# Designing a minibinder against DnrN

The binder covers a largely helical surface of the iron-sulfur cluster repair protein DnrN from Porphyromonas macacae, where hydrophobic side chains lie among polar and charged ones. All structures and changes in binding described here come from computation, not measurement.

Target, possibly one domain of the protein: MDYVLKIYHRNWKAGALKIKDLAHKVAEVHGETHPELLEVRDLFDAALTALEEHLIKKNRYFSPISMNWCRPWRTKHPYRSSTAAVISFPIAVMEDDHEAEGERFKYMRKITNGFTAPQDGCASYRLLMEELDRFEQHLHRHIHLENNLIFPQAIELQNSHMAS

Starting 75-residue binder: MSEAERLLEQARQAQADGDPDAADRTMQRVHELIVEVSNSDDDDYIEASMRVFLRIAREQNSPALLLSILQNPPV

A model of the two together, with the target as the first chain:
């Protein structure tokens, strides 16, 4: 079991829960005059649920037990593609999750005019906008790294090993 | 990046020596290095480091290293 990933997941979630709490407070105080904040609150709640499920799926799909496709290369027992796990399926699931979360944050950015607090917004309102912008920037960089570098090269490695 | 190569070679040697506990401990150190790189604020450093990890995984035919890369946390 990878204790380092579990500790990192807990620390990541603690930071995200602070943003969630902030979004709820800002929506409570300012939501009647800025109704888009009610949507931001609900969208971020949904994003946290979806990202936690995404992480659970990623750990399940890429655990040593689930990664049977690695065992043929170590044991010299090739698996046929019809009977062995093919990494492209769980990768496609990860990419679908990435697109869904990318679109969710794109919509949040749109309804907040680019994560811009109004001039009369309090410090918590400004902090929430800054934290959401930072969260989306990190999400986009994670998505870019996995979709355009890690996942294509993992597929290539599996395919070249199976072809030999 | 030479640290990742040393750690992976230690894991291979420990497994060849019949010490799977030492191999597991070494691979946990590799996981820690990947997580540390993933937590950097420098996106160019993250991408460059992941390219090195992927190259090493391919050159050494290391499913364990590839698995560690695939499990990196979202941010």

Each mutant is built on and compared with the template, the best design so far. Residues belong to the binder unless marked as the target's.

## The faces of helices 3 and 4

Q: E47 in helix 3 grazes target H144, L145 and L149, while L66 in helix 4 rests on target W69 and A154. Is predicted binding better after E47L and L66A?

A: No, it is far worse. The complex cannot be modelled with confidence, so new contacts are unknown. Alanine may leave a hydrophobic gap, but either mutation could be responsible.

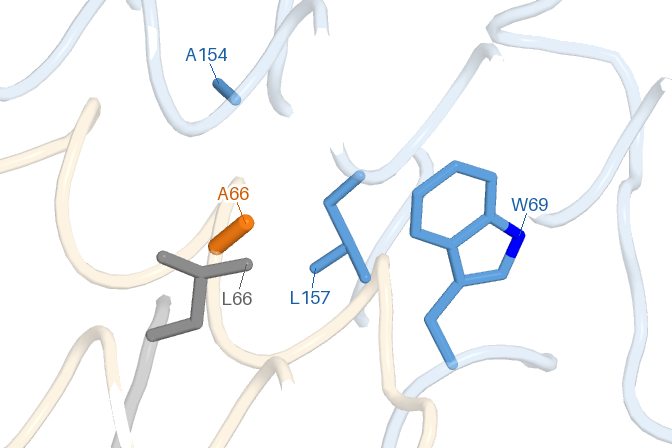
L66A near target W69, A154 and L157, with the old side chain gray, the new one orange and target residues blue. Throughout, dashed lines are the polar contacts of just the one model drawn; a bond that most other predictions lack is treated as absent in the text.

Q: In helix 4, L67 touches target F62, P64 and M67. Q71 touches target L5 and F62, hydrogen-bonding to the latter's backbone. Are L67I and Q71E predicted to be favourable?

A: Unfavourable. I67 trades target F62 for C70, while E71 loses the hydrogen bond and sits near target D2. Repulsion between these acids may contribute.

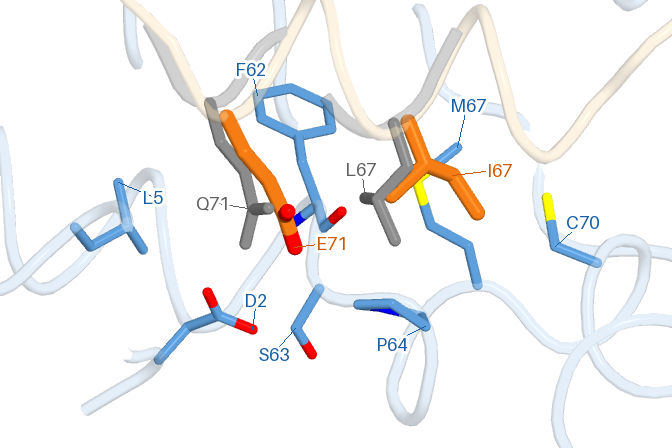
L67I and Q71E with target D2, L5, F62, P64, M67 and C70.

Q: R51 in helix 3 leans on target L149. Does R51F reduce predicted binding?

A: No, binding holds. The ring only brushes that leucine, suggesting that neither arginine's charge nor this contact matters much.

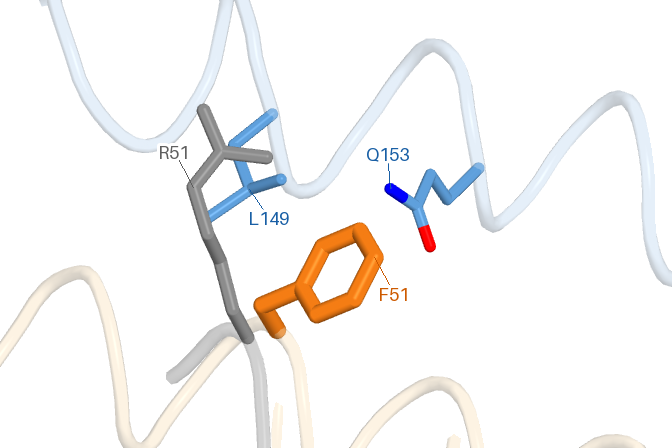
R51F beside target L149 and Q153.

Q: L66 in helix 4 lies against target W69 and A154. Does L66F enhance predicted binding?

A: No, it reduces it. F66 keeps target A154 but exchanges W69 for Q153 and L157. Leucine probably fits this hydrophobic patch better than a rigid ring does.

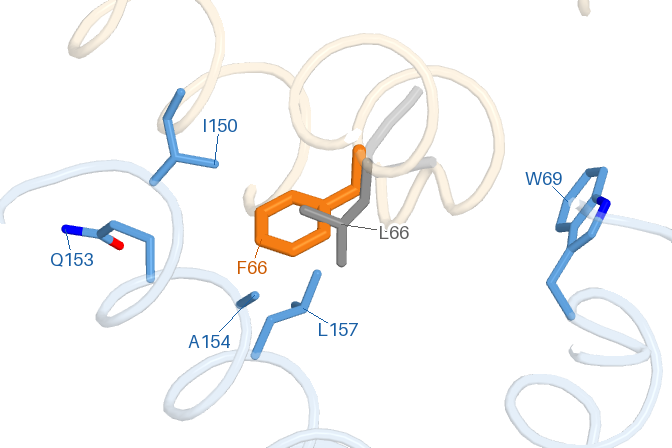
L66F among target W69, Q153, A154 and L157.

## The C-terminal tail and neighbouring helices

Q: A64 in helix 4 has no stable target contact, and V75 at the tail's tip touches target H138. What do A64R and V75L do to predicted affinity?

A: They raise it, and this mutant becomes the template. L75 reaches target W12, F135, H138 and L139, and its backbone hydrogen-bonds to target Y8. R64 finds no lasting partner, so deeper hydrophobic burial of the tail is the likelier cause, though the mutations are not tested apart.

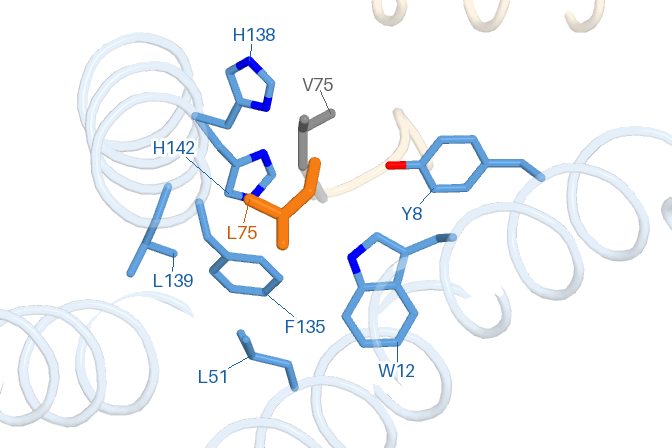
V75L with target Y8, W12, F135, H138 and L139.

Q: V35 in helix 2 contacts target V4. Is predicted binding better after V35F?

A: Not better; about the same. The ring rests on target I7 instead, apparently swapping one hydrophobic contact for a comparable one.

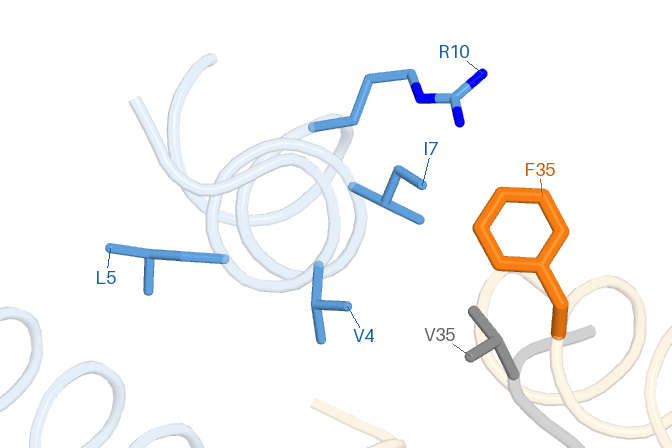
V35F near target V4 and I7.

Q: P73 in the tail sits against target Y8. Is P73S favourable for predicted binding?

A: Favourable, and it joins the template. The binder shifts on the target. S73 hydrogen-bonds to target K58 and E146, and through its backbone to target R10 and K58, while helix 2 leaves target V4 and Y8 for Y3 and N11. Unlike proline, serine offers a hydroxyl, a backbone NH and flexibility, which probably let the tail settle among these charged groups.

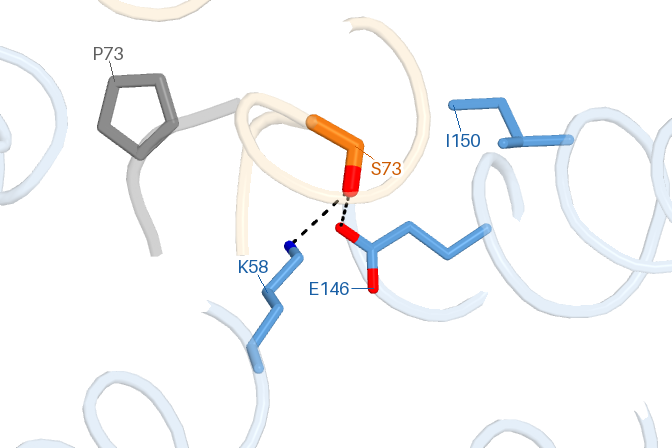
P73S with target K58, E146 and I150, the old binder laid onto the new pose.

Q: Q28 in helix 2 touches target Y3, and P74 in the tail touches target H142. Do Q28Y and P74N reduce predicted binding?

A: Yes, greatly. Y28 has no stable partner, though the N74 backbone hydrogen-bonds to target Y8 and H142. Losing proline's rigidity may unsettle the tail, but the tyrosine could also be responsible.

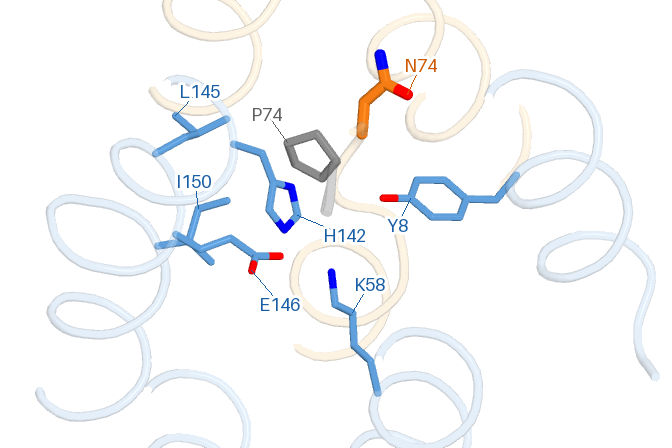
P74N with target Y8, H142, L145 and E146.

## Helix 4 and the binder's periphery

Q: At the start of helix 4, P63 meets target W69, C70 and W73, and R64 skims target R74. Do P63V and R64Y enhance predicted binding?

A: No, they reduce it. V63 keeps only target W73, and Y64 lies on target P64. Proline suits a helix's first turn, so its removal may cost both shape and packing, although the effects cannot be separated.

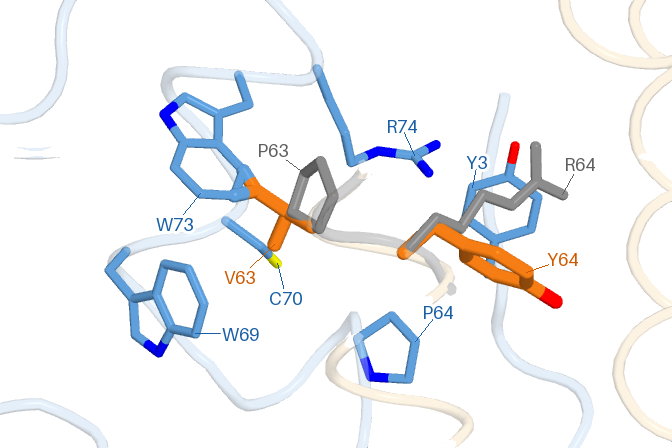
P63V and R64Y near target P64, W69, C70, W73 and R74.

Q: D41, in the loop before helix 3, grazes target N11 and H138. L67 in helix 4 contacts target F62, M67, W69 and C70. What do D41E and L67I do to predicted affinity?

A: Nothing meaningful, so the template stays. E41 forms a salt bridge with target R134, while I67 retains only target F62 and M67. The changes may cancel, or both be mild. If isoleucine is tolerated, Q71E is the likelier cause of the earlier loss, though that template differed.

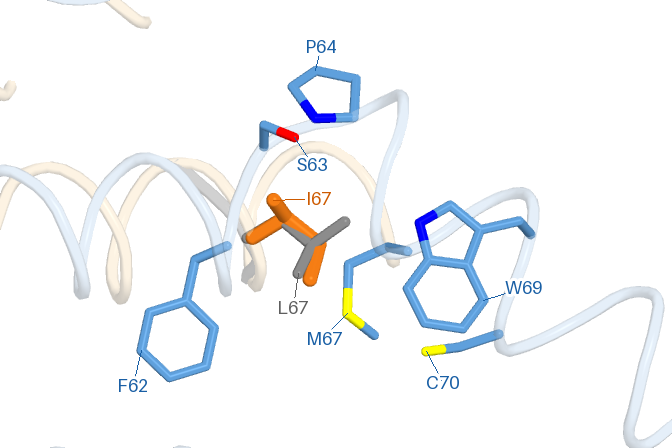
L67I with target F62, M67, W69 and C70.

Q: P20 and V30 in helix 2 make no stable target contact. Is predicted binding better after P20E and V30I?

A: Better, yes, and both enter the template. Neither new residue engages the target, but in the tail S73 gains packing on target I150, and P74 gains packing on target E146 and a backbone hydrogen bond to target H142. Helix 2 loses some contacts. An indirect effect through the binder's fold is possible, but the contacts leave the cause open.

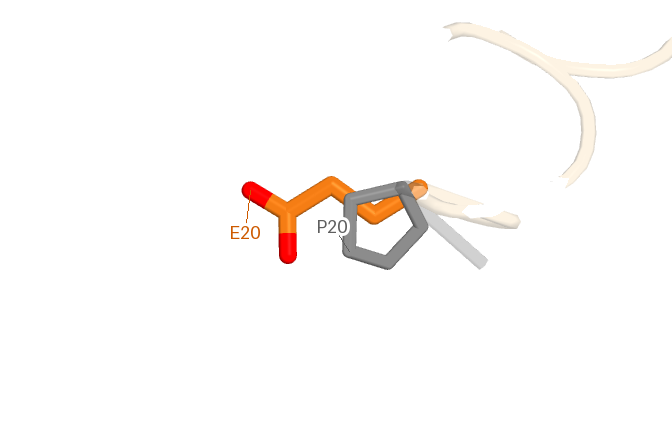
P20E, with the old binder laid onto the new pose and no target residue near enough to draw.

## Helix 3 and the surrounding rim

Q: M50 in helix 3 rests on target I150, and S62, just before helix 4, brushes target M162. Are M50Y and S62M predicted to be favourable?

A: Unfavourable. Y50 still meets target I150, M62 has no lasting partner, and the tail loses contacts with target H142, E146 and I150. The ring may crowd the tail, or serine may be missed as a helix cap.

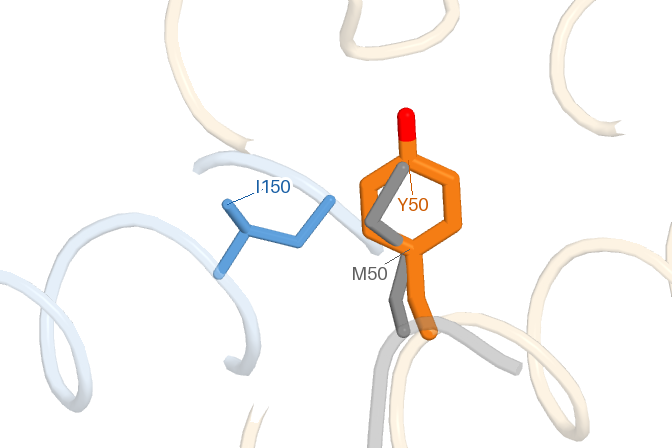
M50Y beside target I150.

Q: D43 in helix 3 touches target R141 and hydrogen-bonds to target H138 and H142. Q71 in helix 4 touches target F62 and hydrogen-bonds with target N59 and R10. Do D43W and Q71I reduce predicted binding?

A: Yes, they do. W43 lies on target R141 and H142, and I71 on target F62, but the hydrogen bonds vanish, as does the salt bridge from E47 to target R141. Packing seems a poor substitute for polar partners here, though neither mutation is tested alone.

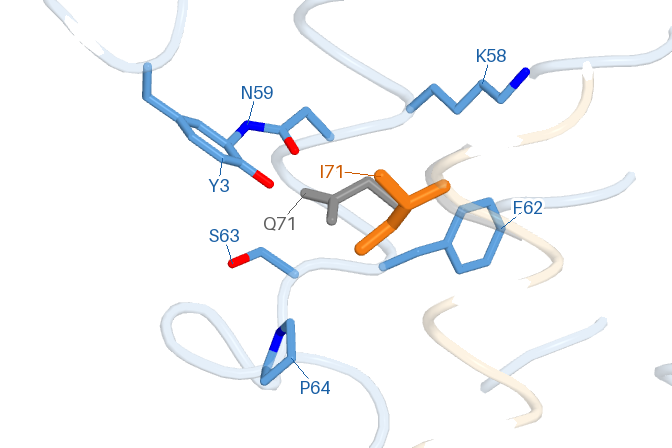
Q71I with target K58, N59 and F62.

Q: R51 in helix 3 contacts target L149, and N61, in the following loop, grazes target H161 and M162. Do R51W and N61V enhance predicted binding?

A: No, they reduce it. W51 spans target L149 and Q153, while V61 makes no stable contact. Since phenylalanine is tolerated at 51, the cost may lie in tryptophan's greater bulk or in valine straining the loop.

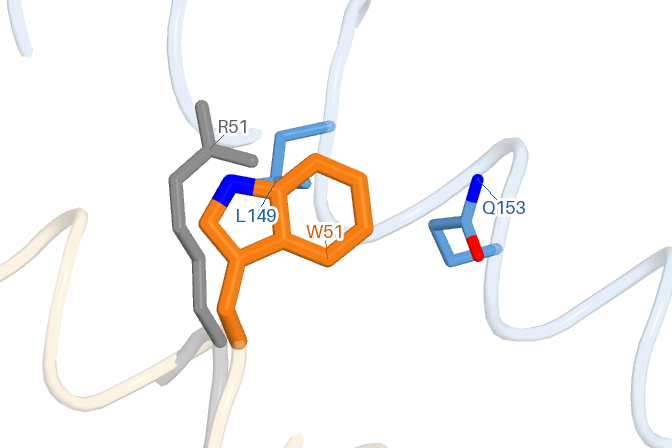
R51W beside target L149 and Q153.

Q: I46 in helix 3 lightly touches target H142 and L145, and R64 in helix 4 has no fixed partner. What do I46D and R64E do to predicted affinity?

A: They lower it. E64 gains a salt bridge with target R74, but D46 loses touch with the target and E47 loses its bridge to target R141. Aspartate may destabilize this already acidic stretch of helix, though R64E could contribute.

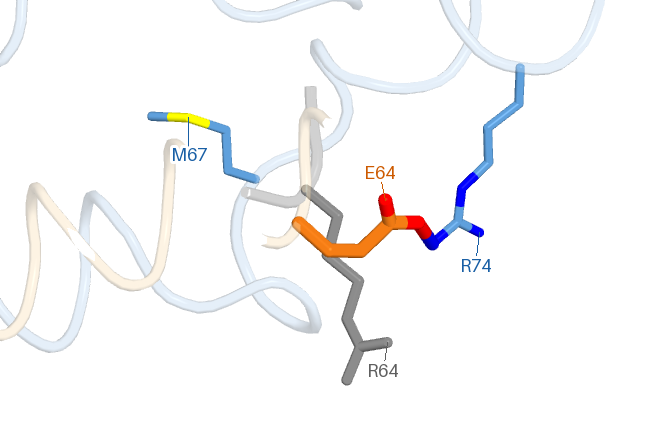
R64E near target M67 and R74.

Q: N39 at the end of helix 2 hydrogen-bonds to the backbone of target R10. Is predicted binding better after N39D?

A: Not better; essentially unchanged, so it is not kept. D39 preserves that bond and adds hydrogen bonding with target N11, while the tail gains some contacts and loses others. Either small polar residue seems to serve.

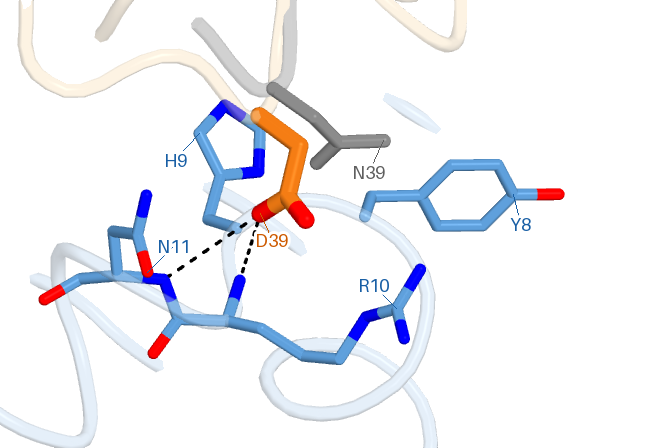
N39D beside target R10 and N11.

## The whole interface

The best design carries P20E, V30I, A64R, P73S and V75L. Its interface is modelled with confidence, and it is predicted to bind far better than the starting binder.

Final binder: MSEAERLLEQARQAQADGDEDAADRTMQRIHELIVEVSNSDDDDYIEASMRVFLRIAREQNSPRLLLSILQNSPL

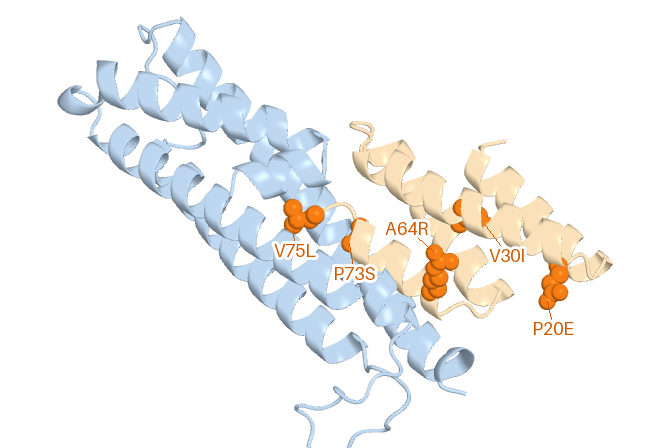
The final complex, target pale blue and binder pale orange, with side chains that differ from the start as orange spheres.

The predictions favour a tail that combines hydrogen bonding with hydrophobic burial. Serine at 73 pairs with target K58 and E146, P74 lies on target H142 and L145, and leucine at 75 settles against target H98, L139 and I143.

Across the helices, they favour aliphatic side chains: M50 and L54 by target I150, L66 by target A154 and L157, and L67 and L70 by target F62. Polar residues surround this patch, with D43, D44 and E47 near target R141, R58 paired with target E156, and Q71 bonded to the backbone of target N59. Several of these roles rest on modelled contacts alone.

The clearest change to avoid is phenylalanine at 66. Paired mutations also argue for caution about shrinking L66, removing P63 or P74, putting an acid at 46 or 71, or making 43 and 71 hydrophobic. Extra rings and salt bridges bring no predicted gain in these mutants, so a new contact needs weighing against what is lost around it.